Target, a DUF559 domain-containing protein from Alphaproteobacteria: MPARVEKSKTAFARSLRRRMTTAEEMLWRALRGKKFANLKFRRQVPIGRFVVDFLCVERRFVVELDGAPHEALEQQDHDALRDAYLRERGYRILRLKNDVVIGGGDIALDMIREAIMQGE

Starting nanobody: QVQLVESGGGLVQAGGSLRLSCAASGFTVSSYSMGWYRQAPGKQRELVAAILPSGKTYYADFVKGRFTISRGNAKNTVYLQMNSLSVEDTAVYYCATLGIIIRSDRIRGYWGQGTQVTVSS

The site combines a target strand, I93 to K97, with neighbouring helices and loops. The nanobody's CDR3 runs along that strand, with L98, I100 and I102 making backbone hydrogen bonds to target K97, R95 and I93, respectively. CDR2 covers the target helix bearing I107, D110, M111 and E114, while framework Y37 rests against target D99. Numbering is sequential along each chain, and residues belong to the nanobody unless marked as the target's. All structures are models, and the effect of each swap on binding is computed rather than measured. Each variant is made from, and compared with, the baseline, meaning the best design so far.

The first variant is K56Y+I101Y+R103Y. In the starting design, K56 forms a salt bridge with target D110, I101 lies against target A115, and the backbone of R103 hydrogen-bonds to target R87. The variant is expected to be a much weaker binder and is set aside. It cannot be placed reliably on the target. Losing the salt bridge or accommodating the aromatic rings could be responsible, but the effects cannot be separated.

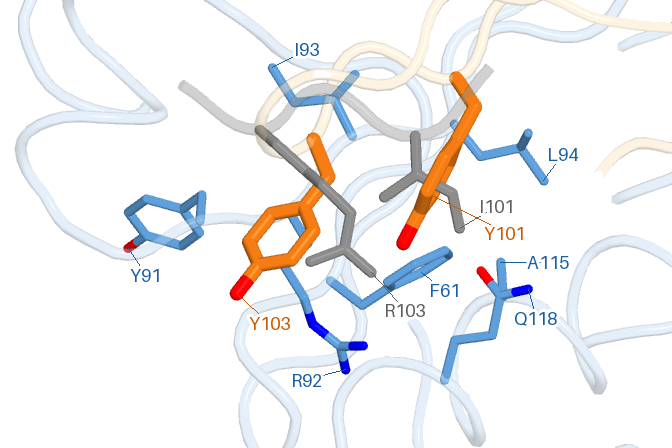
I101Y and R103Y near target F61, R92, I93 and A115, with old side chains gray, new ones orange and target residues blue. Throughout, dashed lines are the polar contacts of just the one model drawn; only those that persist from model to model count as bonds in the text.

I100M alters a CDR3 residue whose backbone pairs with that of target R95. Predicted binding is about the same, and the baseline stands. Methionine keeps the pairing, as is plausible for a main-chain contact, although the bond from R103 to target R87 drops out.

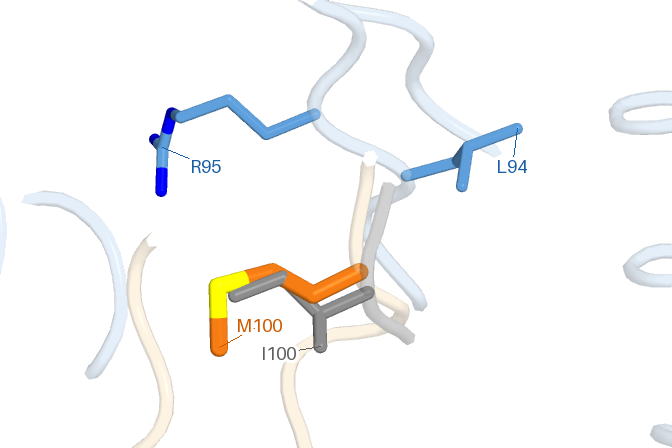
I100M beside target L94 and R95.

In CDR2, Y58W replaces a tyrosine that leans on target I107. The swap is expected to help, and it enters the baseline. Tryptophan still covers target I107, but also reaches target G103 and G104 and hydrogen-bonds to the backbone of the latter. Glycines leave the main chain exposed, which probably suits a broad, flat ring carrying a hydrogen-bond donor. The gain comes despite the loss of R103's bond to target R87.

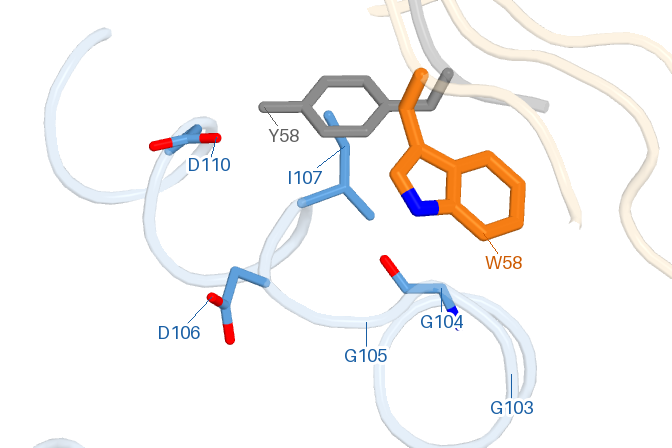
Y58W with target G103, G104 and I107.

P53N changes a CDR2 proline that only grazes target E114 and Q118. A far weaker binder is expected, so proline stays. Asparagine makes the same marginal contacts, and elsewhere R103 comes near the like-charged target R92. The local contacts do not explain so large a drop. One possibility is that proline's restricted backbone holds the loop in shape for its neighbours L52 and S54.

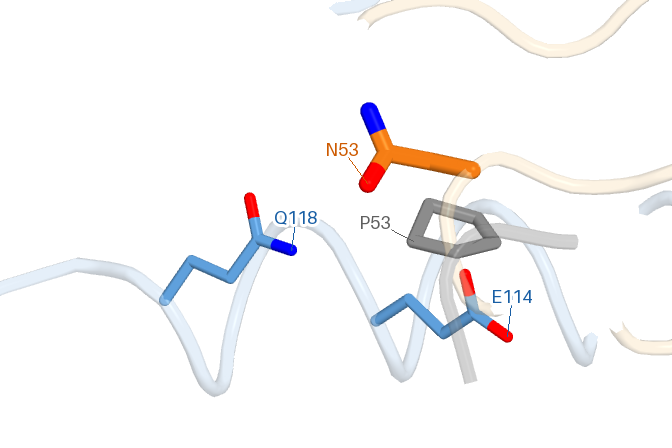
P53N facing target E114 and Q118.

I101V trims a carbon from the CDR3 side chain that rests on target A115. Little change in binding is expected, and isoleucine is retained. Valine only brushes target I93, L94 and A115, suggesting that the closer packing of isoleucine contributes little.

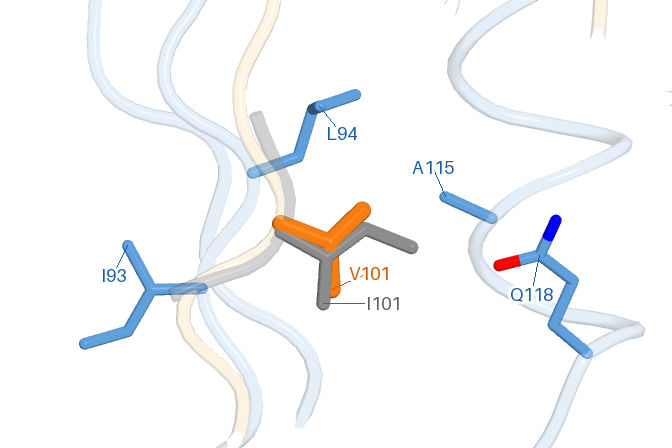
I101V among target I93, L94, A115 and Q118.

S54T adds a methyl group to a CDR2 serine that hydrogen-bonds to target E114 through both backbone and side chain. This is expected to hurt and is not kept. Threonine lies against the glutamate and preserves the side-chain bond, but the backbone bond is gone, perhaps because branching disturbs the close fit. In CDR3, R108 gains a salt bridge to target D83 while also approaching the positive charge of target R95.

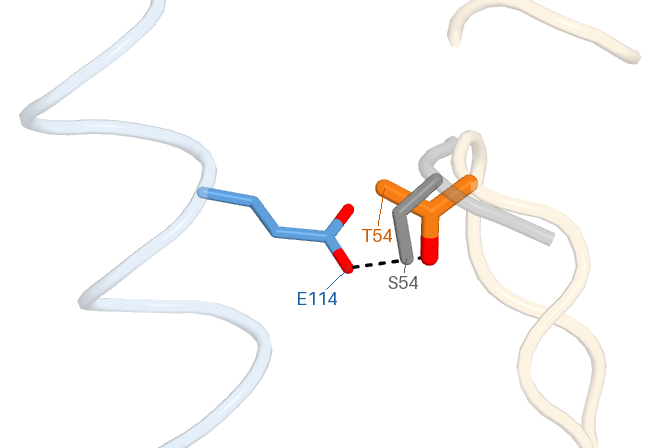
S54T next to target E114.

G109D places an acid on a CDR3 position that has only glancing contact with target K97. The predicted effect is neutral, leaving the baseline as it is. Aspartate settles against target K97 but also sits close to target D66, so repulsion between the acids may cancel the benefit of added contact.

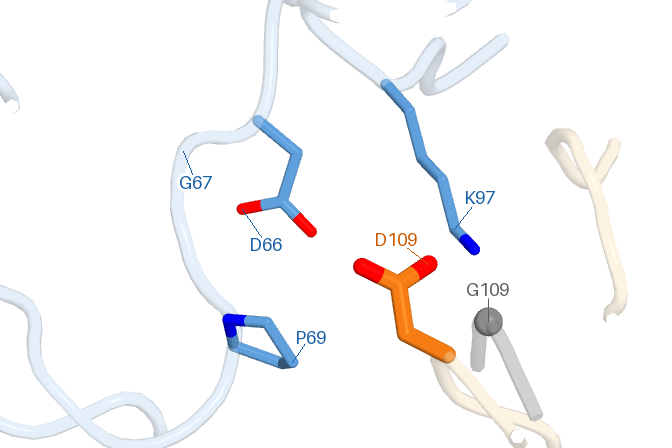
G109D with target D66, G67, P69 and K97.

P53H returns to the proline at the fringe of target E114 and Q118. The swap is expected to hurt badly and is dropped. Histidine gains a hydrogen bond to target Q118, yet W58 loses touch with target G103, and R103 again nears target R92. With two different replacements faring so poorly, a role for proline in shaping CDR2 becomes more likely.

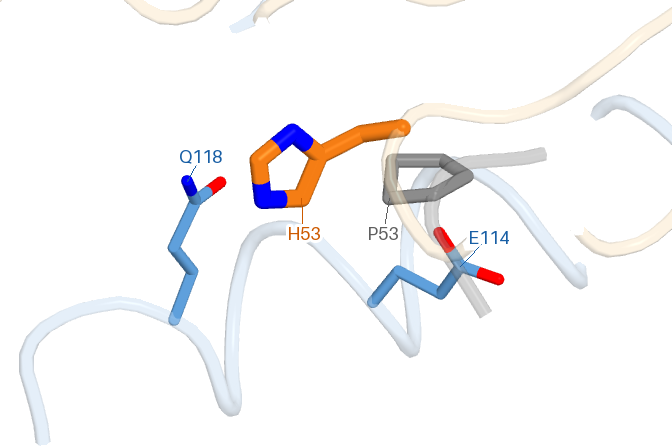
P53H alongside target E114 and Q118.

L52E swaps the CDR2 leucine nestled among target I107, D110, M111 and E114. The variant is expected to bind far more weakly, and leucine remains. No dependable model of the complex emerges. Glutamate presumably gives up hydrophobic contact with the target's isoleucine and methionine while bringing a negative charge close to two acids.

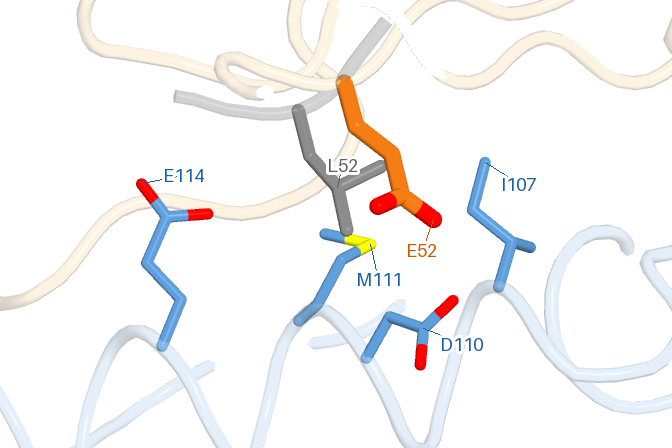
L52E amid target I107, D110, M111 and E114.

R106Q removes the charge from a CDR3 residue that skims target A80 and R87. Binding is predicted to stay level, and the swap is not adopted. Glutamine has no persistent contact with the target, consistent with a position peripheral to the interface.

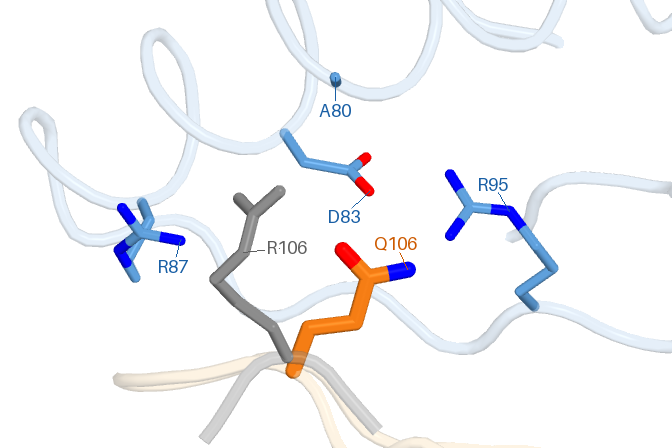
R106Q near target A80, D83, R87 and R95.

G109M gives a long side chain to the glycine that lightly touches target K97. The result is expected to be a stronger binder and becomes the baseline, now carrying Y58W+G109M. Methionine lies across target D66, R95, L96 and K97. Being flexible and uncharged, it can probably fill this space and meet the hydrocarbon parts of charged side chains without the repulsion that aspartate faces.

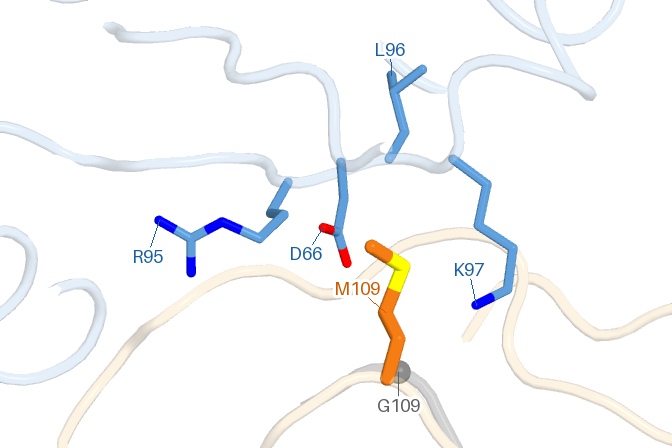
G109M with target D66, R95, L96 and K97.

R103S shortens a CDR3 arginine whose backbone, in the current baseline, is again hydrogen-bonded to target R87. The swap is expected neither to help nor to hurt, and arginine stays. Serine makes only faint contact with target R87, and framework W111 loses its contact with target P69. Neither interaction appears essential.

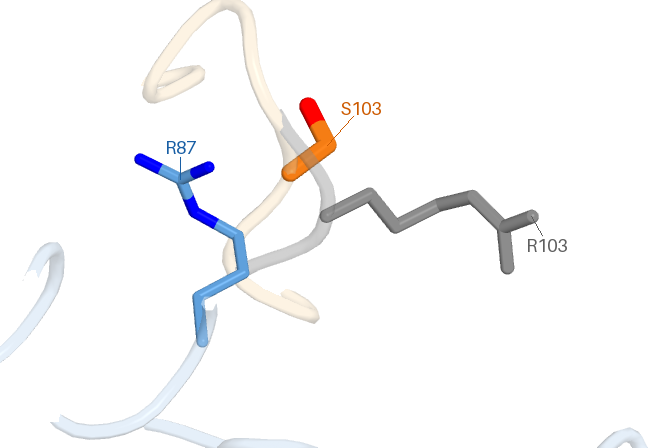
R103S beside target R87.

L98I+I102V+I107D combines three CDR3 swaps. L98 pairs with the backbone of target K97 and sits against target V100 and M111. I102 pairs with target I93 and also contacts target D83 and R87, whereas the nanobody's I107 has no lasting contact. Together the swaps are expected to help, and all three are carried forward. I98 keeps the leucine's contacts, V102 keeps all but target R87, and D107 remains free of the target, while W111's contact with target P69 is lost. These contacts do not account for the gain. Branched residues such as isoleucine and valine favor strands, and aspartate may suit an exposed position, but no single swap can be credited.

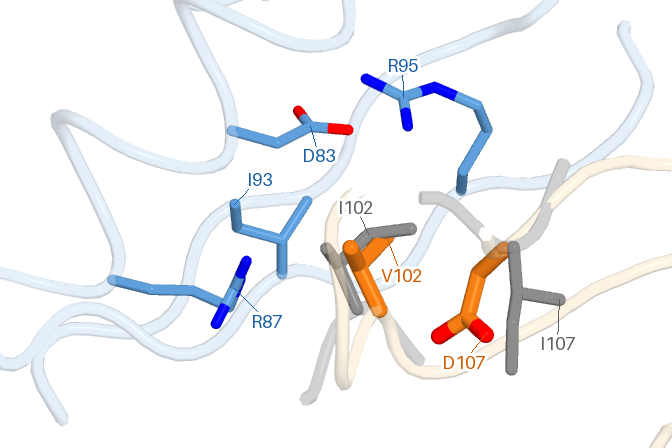
I102V and I107D with target D83, R87, I93 and R95.

W58F+I101Y+V102K alters the tryptophan on target G103, G104 and I107, the isoleucine on target A115, and the valine on target D83 and I93. A weaker binder is expected, so the baseline holds. F58 loses the contact with target G103 and the hydrogen bond to target G104. Y101 adds contacts with target F61 and R92. K102 keeps the backbone pairing and forms a salt bridge with target D83, but lies near the like-charged target R95. The losses at position 58 and this repulsion may outweigh the additions, though the swaps are not tested separately.

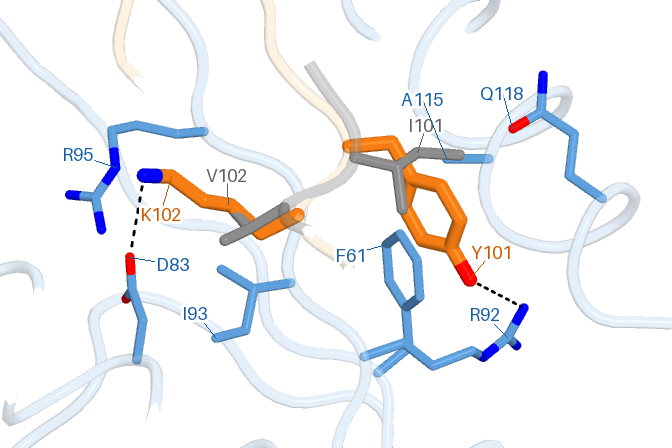
V102K and I101Y among target F61, D83, R92, I93, R95 and A115.

S33R+L52F+I100E involves all three CDRs. S33 and L52 both touch target M111, the leucine also meets target I107, D110 and E114, and I100 pairs with the backbone of target R95. The combination is expected to hurt severely and is discarded. Its position on the target is too uncertain to assign contacts. Two larger side chains may crowd the area around target M111, although a cost from the glutamate cannot be excluded.

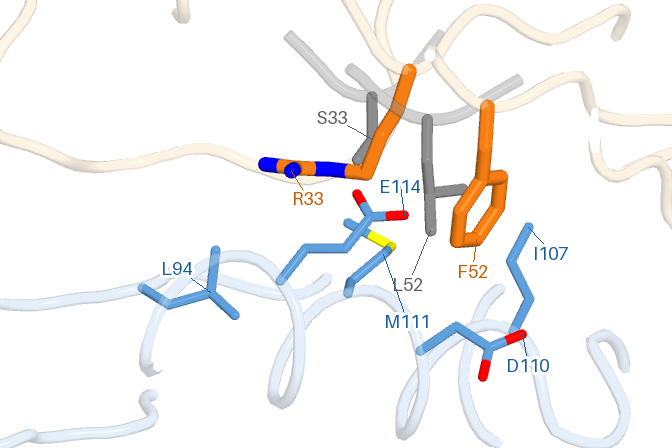
L52F and S33R near target L94, I107, D110, M111 and E114.

G99W+V102K+S104D lies within CDR3. G99 is in light contact with target R95, L96 and M111, V102 sits on target D83 and I93, and S104 just reaches target R87. This variant is expected to be a much weaker binder and is not retained. The model gives it no reliable placement. Since an earlier variant with K102 still pairs with the strand, a lack of room for tryptophan at position 99 is a plausible cause, but an unproven one.

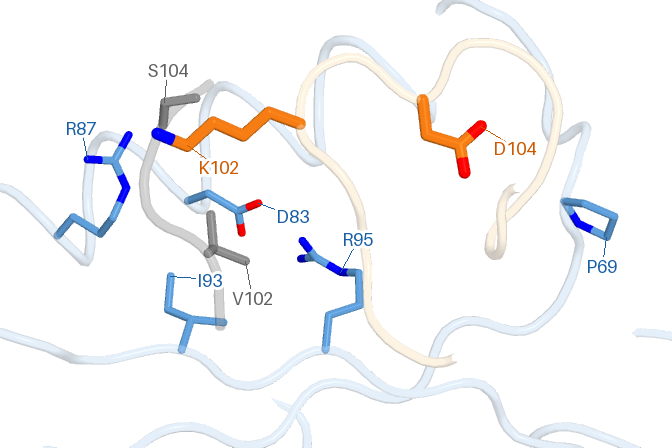
V102K and S104D, laid onto the baseline's pose, with target D83, R87, I93 and R95.

The best design overall carries Y58W+L98I+I102V+I107D+G109M. It is expected to be a far stronger binder than the starting nanobody, and its interface is predicted with confidence.

Final nanobody: QVQLVESGGGLVQAGGSLRLSCAASGFTVSSYSMGWYRQAPGKQRELVAAILPSGKTWYADFVKGRFTISRGNAKNTVYLQMNSLSVEDTAVYYCATIGIIVRSDRDRMYWGQGTQVTVSS

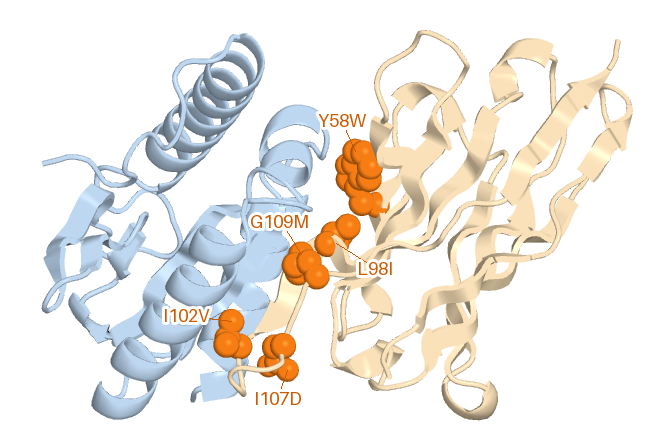
The whole final complex, with the target pale blue, the nanobody pale orange and the side chains that differ from the start as orange spheres.

The predictions favor a binder whose CDR3 pairs with the target strand through the backbones of positions 98, 100 and 102. Uncharged, hydrophobic side chains suit this stretch: isoleucine at 98 against target V100 and M111, isoleucine or methionine at 100, isoleucine or valine at 101, and valine at 102. At 109, methionine is preferred to glycine or aspartate, and in the final model it rests on target K97. Positions 103 and 106 can each give up their charge with little predicted effect.

On the helical side of the site, the models favor leucine at 52, proline at 53, serine at 54 for its hydrogen bonds to target E114, and tryptophan at 58 over the target's glycine loop. The best design also retains S33 on target M111, Y37 hydrogen-bonded to target D99, and K56 in a salt bridge with target D110. The predictions argue against an acid at 52, replacing the proline at 53, and branching at 54. Less certainly, because these swaps occur only in combination, they also argue against added bulk at 33, 52, 99 or 101, lysine at 102, and giving up the lysine at 56.